# Side-chain replacements in a minibinder for a bacterial YHS domain-containing protein

The starting design is a 69-residue minibinder that rests its second and third helices against a bacterial YHS domain-containing protein. All structures and outcomes here are predictions from computer-built interfaces, not measurements.

Starting design: MEVRDYSDAELKQQYRRIKNAGLSREERQRQGRILIGSFVLFQENNPKASEEDLDTVAEFFHMIMELLN

Target: MNLLHSRIFPFFFLFFLLPFSAKAATDSSISLVGDQGYDLVSYQQKSGPVRGSGNHVVMYHGIAYIFATQENKKAFAANPEKYLPAYGGYCAYGVASGHKVISDPLAWKIVDGKLYLNLNKQIQAIWVKDIPGNIKKADEQWSQIKDKDASI

This is the structural model for those sequences.
């Protein structure tokens, strides 16, 4: 006769929403890692984006960028602007609408060698329907909003 | 106002409420930023990429961007 009444109390792991690396345009905070810790050089590689490592860091304009390899670190350090995303890494669709909106580092596309990011994959699916038109709108908007506070 | 799990119709209702409430620009923008959270939750609960779904998502995105102007 088994008399063991053990209640395994389910430990509710509170889903800890990782804090977004959100930078308000006027705030003085410095994000710990650019592009949420994804290796910016890896976007240009066949593997696609991979997470960086704290073993391979480049500081650029007050932001820490991390890389998966020393080779990628060296490539970024030699030419940071080649690998930086358009529009400060904000959602390219949001910028086309005149707003700085956060992006998902995995909602990405390379167009003519330049990295573009979107809020998420659904917004990316909309954005890709007219890439030239959306880029033209965002380019026009960016000069007016680049120094403003992020909308989100 | 809080982030909530809204339906399509409820998101549109919240947009109309905020737009028509006679709010200051600052308060309208604040409520618009909160509505972005509900919009992202709607996307998470409706991850399909049919043309109709994407048209709906684009419509909501632009409605919310208008609130932030």
């Amino acid at each position: 006769m088994n008399l063991l009444h053990s209640r395994i109390f389910p430990f509710f792991f509170l889903f800890f929403l990782l804090p977004f690396s959100a930078k308000a345009a006027t705030d003085s905070s410095i994000s710990l890692v650019g592009d949420q810790g994804y290796d910016l050089v890896s976007y240009q590689q066949k593997s696609g984006p991979v997470r960086g490592s704290g073993n391979h860091v480049v500081m650029y304009h007050g932001i820490a960028y991390i890389f998966a390899t020393q080779e990628n670190k060296k490539a970024f350090a030699a030419n940071p602007e080649k690998y930086l995303p358009a529009y400060g890494g904000y959602c390219a669709y949001g910028v086309a609408s005149g707003h700085k909106v956060i992006s998902d580092p995995l909602a990405w596309k390379i167009v003519d060698g330049k990295l573009y990011l979107n809020l998420n994959k659904q917004i990316q699916a909309i954005w890709v329907k007219d890439i030239p038109g959306n880029i033209k709108k965002a380019d026009e908007q960016w000069s007016q909003i680049k120094d403003k506070d992020a909308s989100i | 106002m809080e982030v909530r799990d809204y339906s399509d119709a409820e998101l549109k209702q919240q947009y109309r409420r905020i737009k028509n409430a006679g709010l200051s620009r600052e308060e309208r923008q604040r409520q618009g930023r909160i509505l972005i959270g509900s919009f992202v939750l709607f996307q998470e609960n409706n991850p399909k990429a049919s043309e109709e779904d994407l048209d709906t998502v684009a419509e909501f995105f632009h409605m919310i961007m208008e609130l932030l102007n």

Binder helix 3 supplies most of the interface. Its Leu54, Val57 and Ala58 surround target Ile126, Phe61 and His62 meet target Tyr93, Met65 and Asn69 reach target His99, and Glu51 and Asp55 form salt bridges with target Lys129. On helix 2, Ile36 touches target Ile152, and Gln43 hydrogen-bonds to target Asn120 and Gln122. Throughout, residues numbered 93 or higher are the target's, and the rest are the binder's. Each mutant is compared with the parent sequence, the best design so far.

## 1. p.Val57Leu, p.Leu68Arg

When these replacements are introduced, the predicted complex is about as tight as before. On helix 3, residue 57 shifts from Ile126 to Gln122. Arg68 lies against His99, which leucine only grazes, and hydrogen-bonds to the backbone of Lys100 and Ile152. Ile36 loses Ile152, so gains and losses may cancel. Neither replacement is kept.

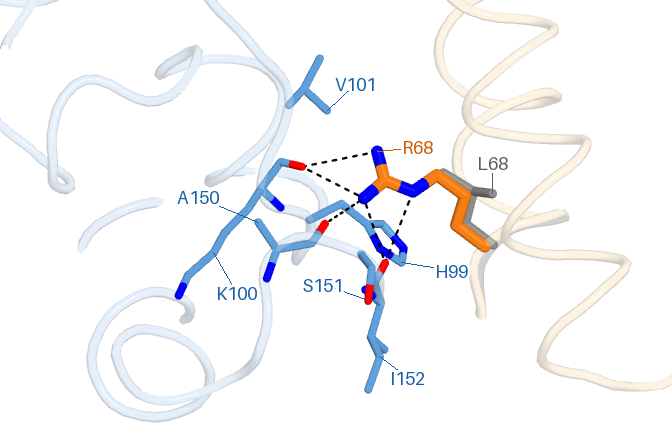
p.Leu68Arg near target His99, Lys100 and Ile152, with the old side chain gray, the new one orange and target residues blue. The close-ups each come from a single predicted structure, whose polar contacts are dashed; the discussion ignores those that don't recur across predictions.

## 2. p.Lys48Glu, p.Glu51Asp, p.Phe61Val

The prediction for this mutant is far worse. No reliable bound arrangement emerges. Valine may be too small to span Tyr93, Gly94 and Ile123 as Phe61 does, and Asp51 has less reach toward Lys129, but neither effect is separable from the loop's charge reversal at 48.

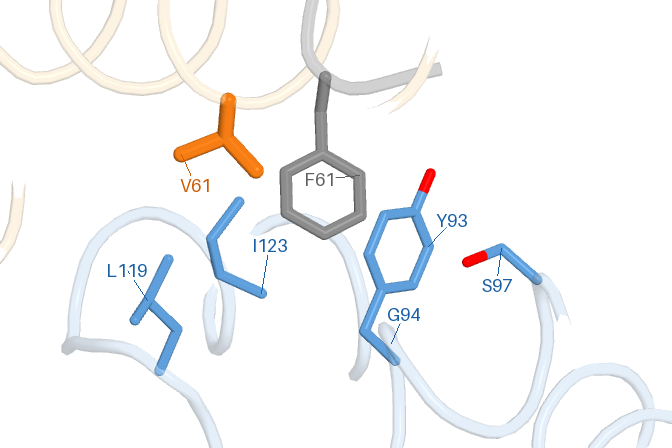
p.Phe61Val beside target Tyr93, Gly94 and Ile123.

## 3. p.Gln43Glu, p.Asn46Ser, p.Lys48Thr

This mutant's affinity is estimated to be lower than that of the parent sequence. Glu43 still bonds to Asn120, while its bond to Gln122 now involves backbone. Loop residues 46 and 48 lose their backbone hydrogen bonds with Gln122, plausibly loosening this edge.

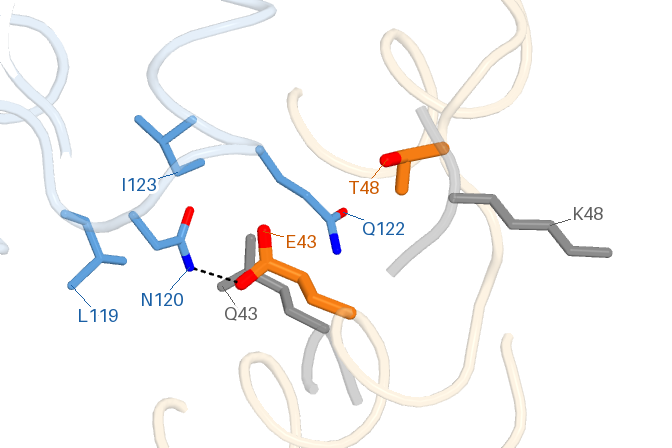
p.Gln43Glu and p.Lys48Thr near target Asn120 and Gln122.

## 4. p.Ala58Glu, p.His62Gln, p.Met65His

With these helix 3 replacements, the modelled complex is far weaker. The binder cannot be placed with confidence. Glu58 would bring a charge against nonpolar Ile126, and His65 removes the flexible methionine that covers His99 and Val101; either could contribute.

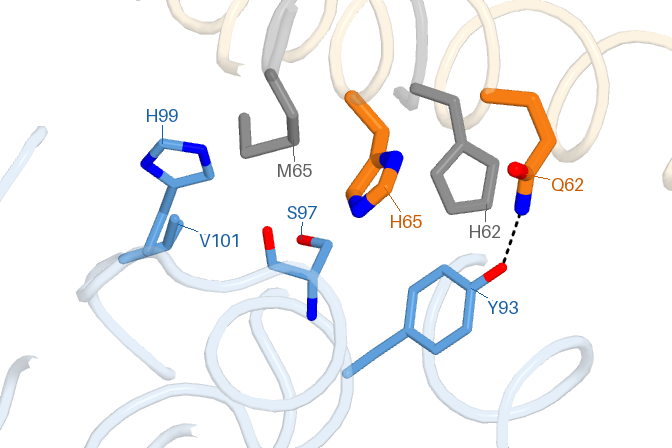
p.Met65His and p.His62Gln near target Tyr93, His99 and Val101.

## 5. p.Pro47Ile, p.Val57Glu, p.Ala58Val

The computed verdict on this combination is far worse. Its pose is uncertain. Val57 and Ala58 both touch Ile126 in the parent sequence, and a carboxylate and a β-branched side chain may suit that helical patch poorly. The loop proline's role is unresolved.

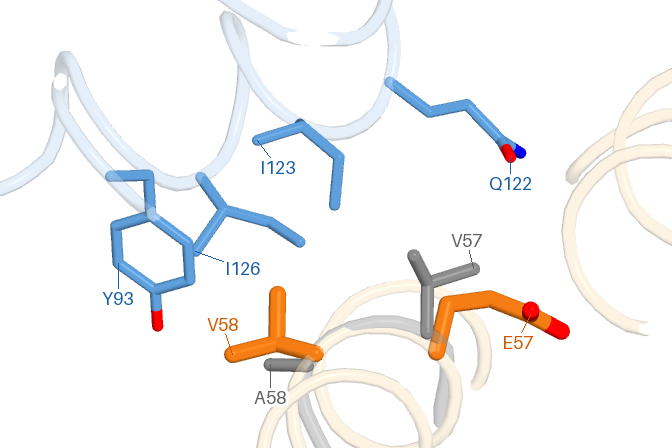
p.Ala58Val and p.Val57Glu laid onto the parent pose near target Ile126.

## 6. p.Ile36Ser, p.Lys48Thr, p.Ala58Leu

Estimated affinity is higher for this mutant than for the parent sequence. Leu58 keeps Ile126 and also reaches Tyr93, Ser36 still touches Ile152, and Thr48 retains the backbone bond with Gln122. Leu68 settles against Ser151 and Ile152. The added packing may outweigh the loss of the Asp55 salt bridge and of His62's packing with Tyr93. All three replacements are carried forward.

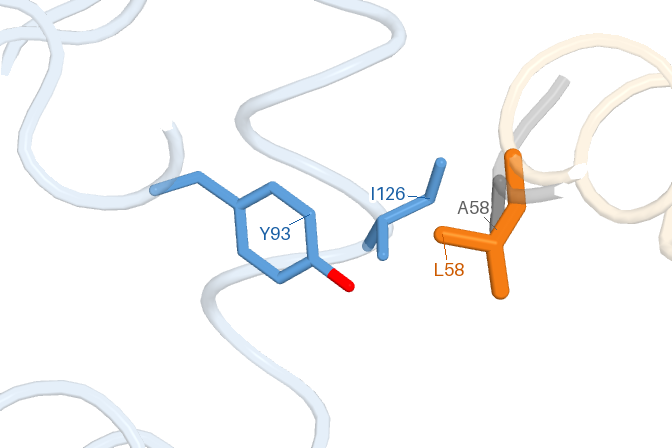
p.Ala58Leu beside target Tyr93 and Ile126.

## 7. p.Leu58Val, p.His62Phe, p.Asn69Thr

When these replacements are made, the predicted complex is much weaker. It has no dependable geometry. Valine shortens the side chain that bridges Tyr93 and Ile126, phenylalanine adds bulk near Tyr93, and threonine may miss Asn69's hydrogen bond to His99.

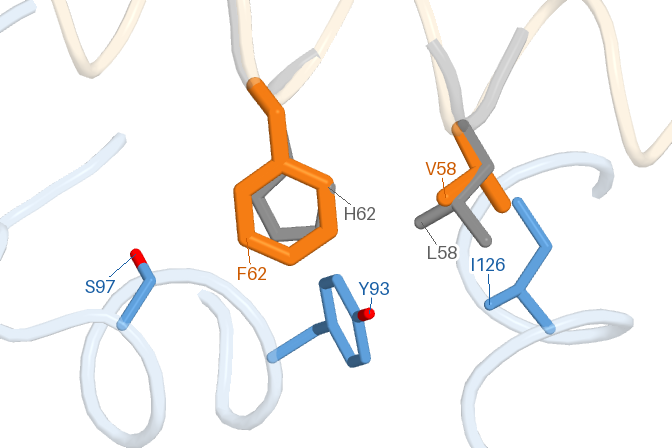
p.Leu58Val and p.His62Phe laid onto the parent pose near target Tyr93, Ser97 and Ile126.

## 8. p.Gln43Met, p.Leu54Met, p.Phe61Tyr

This set is predicted to bind far worse. Its placement is unresolved. Methionine cannot reproduce Gln43's hydrogen bonds to Asn120 and Gln122, Met54 reshapes a contact with Ile126, and Tyr61 adds a hydroxyl that may be costly to bury.

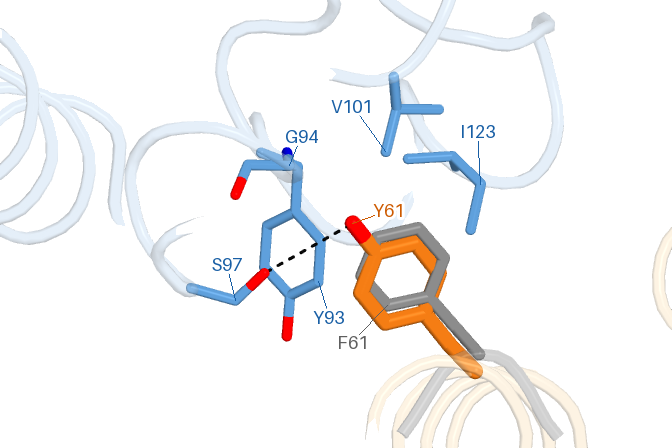
p.Phe61Tyr among target Tyr93, Gly94 and Ile123.

## 9. p.His62Phe, p.Leu68Val, p.Asn69Phe

This mutant's estimated affinity falls far below that of the parent sequence. No convincing pose is found. Val68 may fall short of Ser151 and Ile152, and a phenyl ring cannot replace Asn69's bond to His99. As in mutant 7, positions 62 and 69 change together, so their effects cannot be separated.

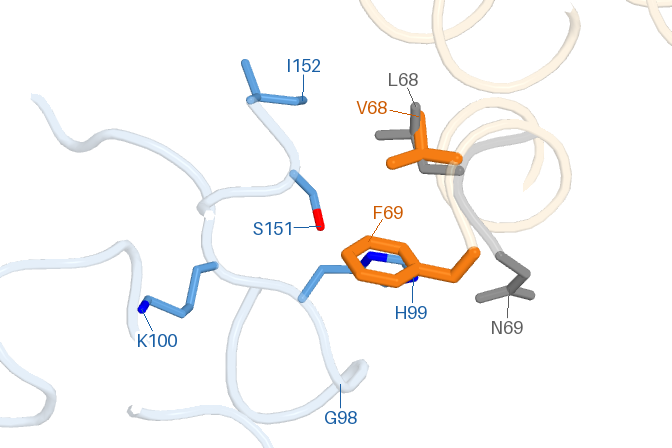
p.Asn69Phe and p.Leu68Val laid onto the parent pose near target His99, Ser151 and Ile152.

## 10. p.Ser36Phe, p.Leu58Ala

When this pair is introduced, the modelled complex is tighter. Where serine meets only Ile152, Phe36 extends from helix 2 across Val101, Leu119 and Ile152, a nonpolar patch suited to an aromatic ring. Ala58 gives up Tyr93, but His62 again lies against that residue and the Asp55 salt bridge returns. Either replacement may contribute, and both are kept.

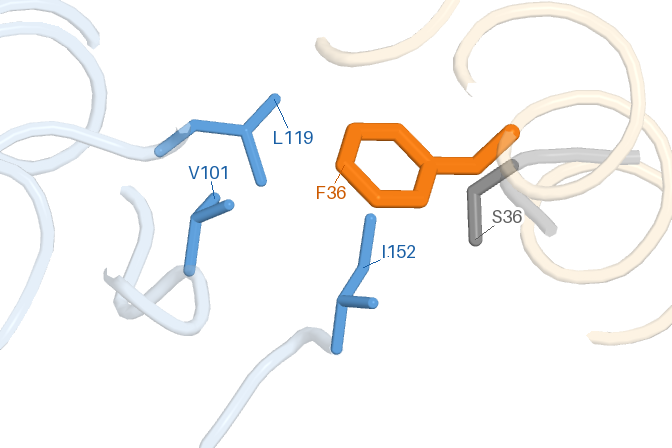
p.Ser36Phe against target Val101, Leu119 and Ile152.

## 11. p.Asp8Leu, p.Ala49Leu, p.Phe60Ile

The prediction for these replacements is better binding. In the loop, Leu49 rests on Gln122, whereas alanine has no lasting contact. Phe39 gains Ile123 and Met65 gains Ser97. Positions 8 and 60 make no steady target contact before or after, though indirect effects are possible. All three join the parent sequence.

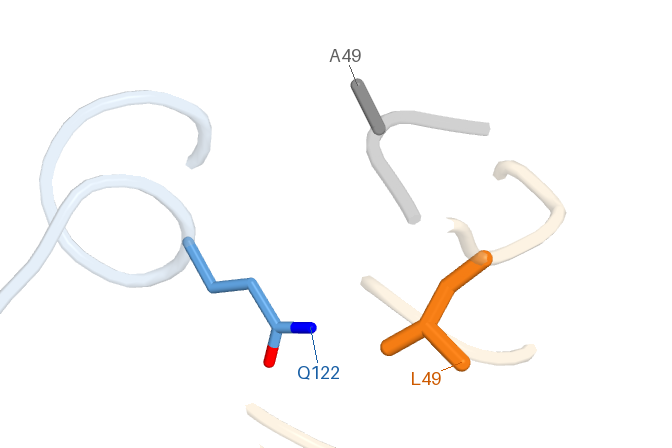
p.Ala49Leu beside target Gln122, with the old binder laid onto the new pose.

## 12. p.Lys19Arg, p.Phe36Ala, p.Gln43Pro

This mutant's affinity is estimated to be lower than that of the parent sequence. Ala36 keeps Ile152 but loses Val101 and Leu119. Pro43 forfeits the hydrogen bonds to Asn120 and Gln122 and may distort helix 2. Residue 19, on helix 1, stays off the interface.

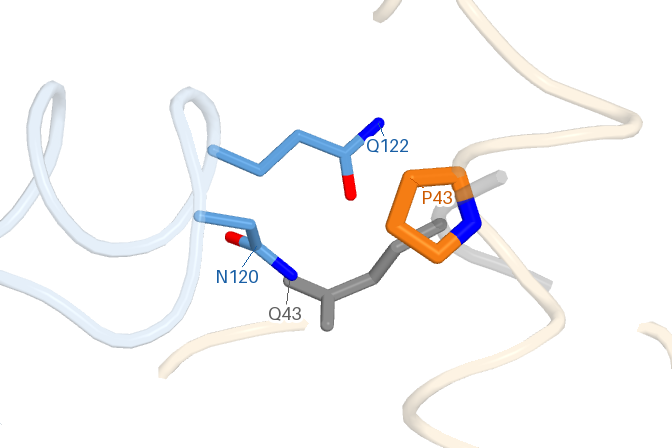
p.Gln43Pro near target Asn120 and Gln122, with the old binder laid onto the new pose.

## 13. p.Leu54Ala, p.Phe61Tyr, p.Leu68Arg

With these replacements, the computed complex is far weaker. Tyr61 keeps Tyr93 and Ile123 and hydrogen-bonds to the Gly94 backbone. However, Ala54 loses Gln122 and Ile126, and Arg68 only skims the target. The Glu51 salt bridge and Val57's contact with Ile126 also disappear, suggesting that helix 3 sits less securely.

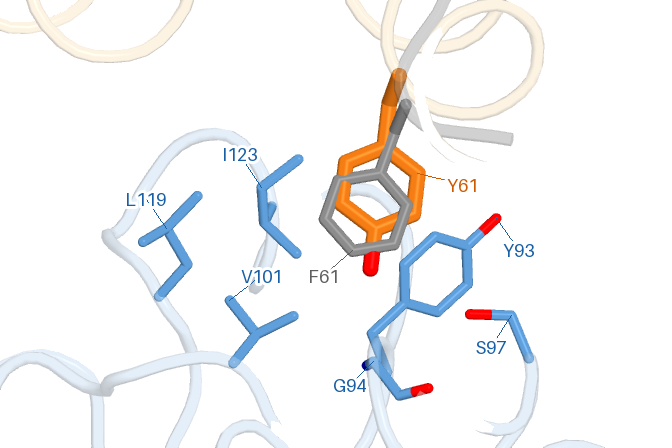
p.Phe61Tyr near target Tyr93, Gly94, Leu119 and Ile123.

## 14. p.Val57Asn, p.Ala58Leu, p.Phe61Tyr

The computed verdict here is far worse. No trustworthy pose results. Asn57 would set a polar amide against Ile126, and Tyr61 again accompanies a large decline, though never alone. Leu58 appears in the improved mutant 6, so it is not unfavorable in every setting.

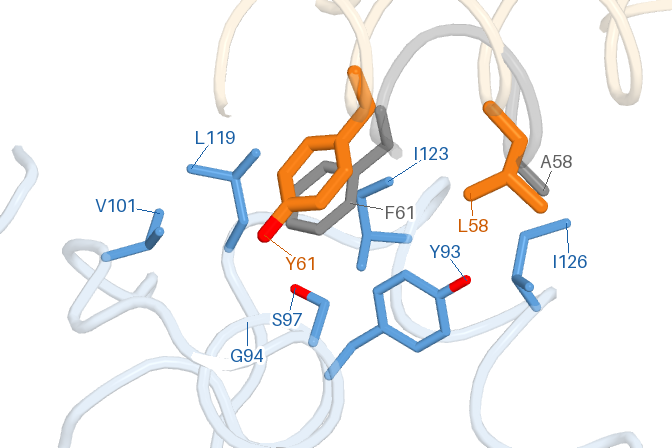
p.Phe61Tyr and p.Ala58Leu near target Tyr93, Ile123 and Ile126.

## 15. p.Phe36Trp, p.Leu49Phe, p.Glu51Ala

Estimated affinity for this mutant is far lower than for the parent sequence. The larger side chains at 36 and 49 reach no new partners, while Ala51 abolishes a salt bridge with Lys129. Gln43 loses its bond to Gln122, and Phe39 and Met65 lose Ile123 and Ser97, respectively. Lost charge pairing and crowding are both plausible causes.

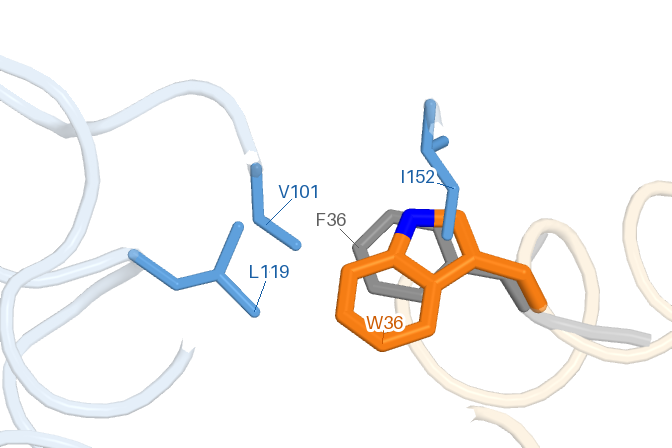
p.Phe36Trp against target Val101, Leu119 and Ile152.

## 16. p.Gln14Leu, p.Arg33Lys, p.Gly37Ala

When these replacements are introduced, predicted binding is essentially unchanged. Positions 14 and 37 have no persistent target contact, and Lys33, like arginine, merely brushes Ser151 and Ile152. Phe39 leaves Ile123 and Met65 leaves Ser97, apparently at little cost. The parent sequence stands.

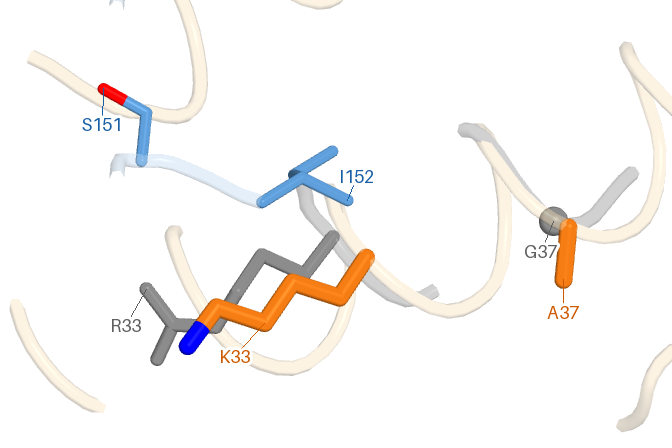
p.Arg33Lys and p.Gly37Ala with target Ser151 and Ile152.

## 17. p.His62Leu, p.Leu68Met

The prediction for this pair is no clear difference. Leu62 loses histidine's hydrogen bond and close packing with Tyr93, and residue 68 moves from Ile152 to Ser151. That hydrogen bond therefore seems dispensable here. Neither replacement is retained.

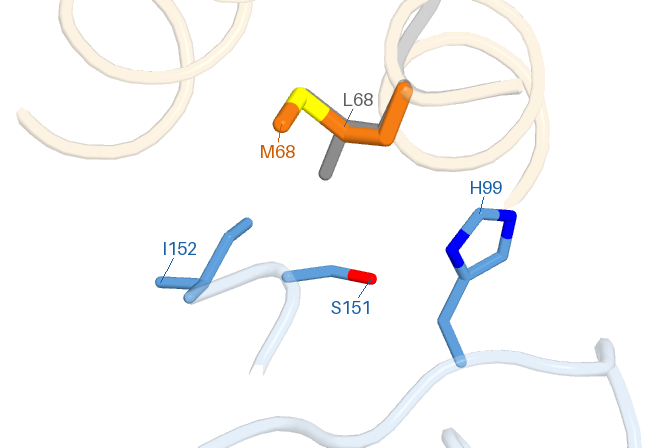
p.Leu68Met near target His99, Ser151 and Ile152.

## 18. p.Gln43Ile, p.Leu54Met

This mutant's affinity is estimated to be below that of the parent sequence. Met54 preserves leucine's contacts, but Ile43 touches Gln122 without bonding to it or to Asn120. Asn46's backbone bond and Leu49's packing with Gln122 also vanish, pointing to this polar network as the likelier cause.

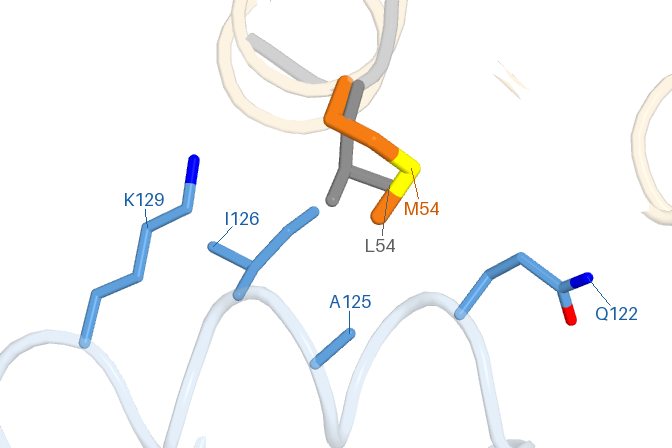
p.Leu54Met near target Gln122, Ala125, Ile126 and Lys129.

## The best design and what the target favors

Mutant 11 is the best overall and is predicted to bind far better than the start, with a confidently modelled interface. Its net replacements are p.Asp8Leu, p.Ile36Phe, p.Lys48Thr, p.Ala49Leu and p.Phe60Ile.

Final design: MEVRDYSLAELKQQYRRIKNAGLSREERQRQGRILFGSFVLFQENNPTLSEEDLDTVAEIFHMIMELLN

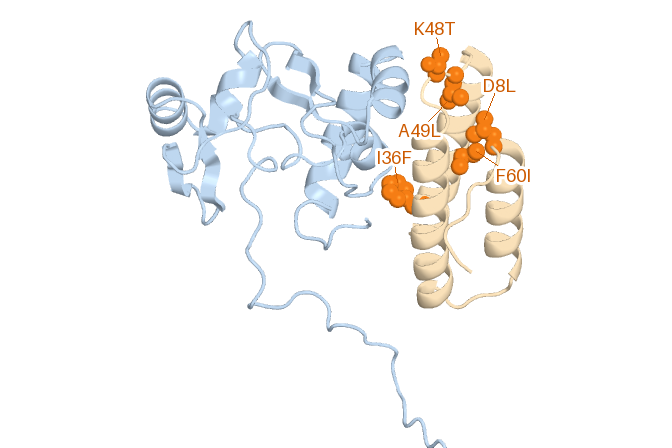
The final complex, with the target pale blue, the binder pale orange and side chains that differ from the start as orange spheres.

The predictions favor a nonpolar center: binder Phe36 across target Val101, Leu119 and Ile152, Phe61 against Tyr93, Gly94 and Ile123, and aliphatic residues at 54, 57 and 58 around Ile126. At the edges, they favor a hydrogen-bonding Gln43 with Asn46 and Leu49 around target Gln122, acidic residues at 51 and 55 facing Lys129, and Met65 and Asn69 beside His99. Positions 33, 62 and 68 tolerate some variation.

Every mutant combines replacements, so individual cautions are inferences. The predictions argue against replacing Gln43, Glu51 or Phe61, even with similar residues, and against polar side chains facing target Ile126, valine at 58, or phenylalanine at 62 together with loss of Asn69.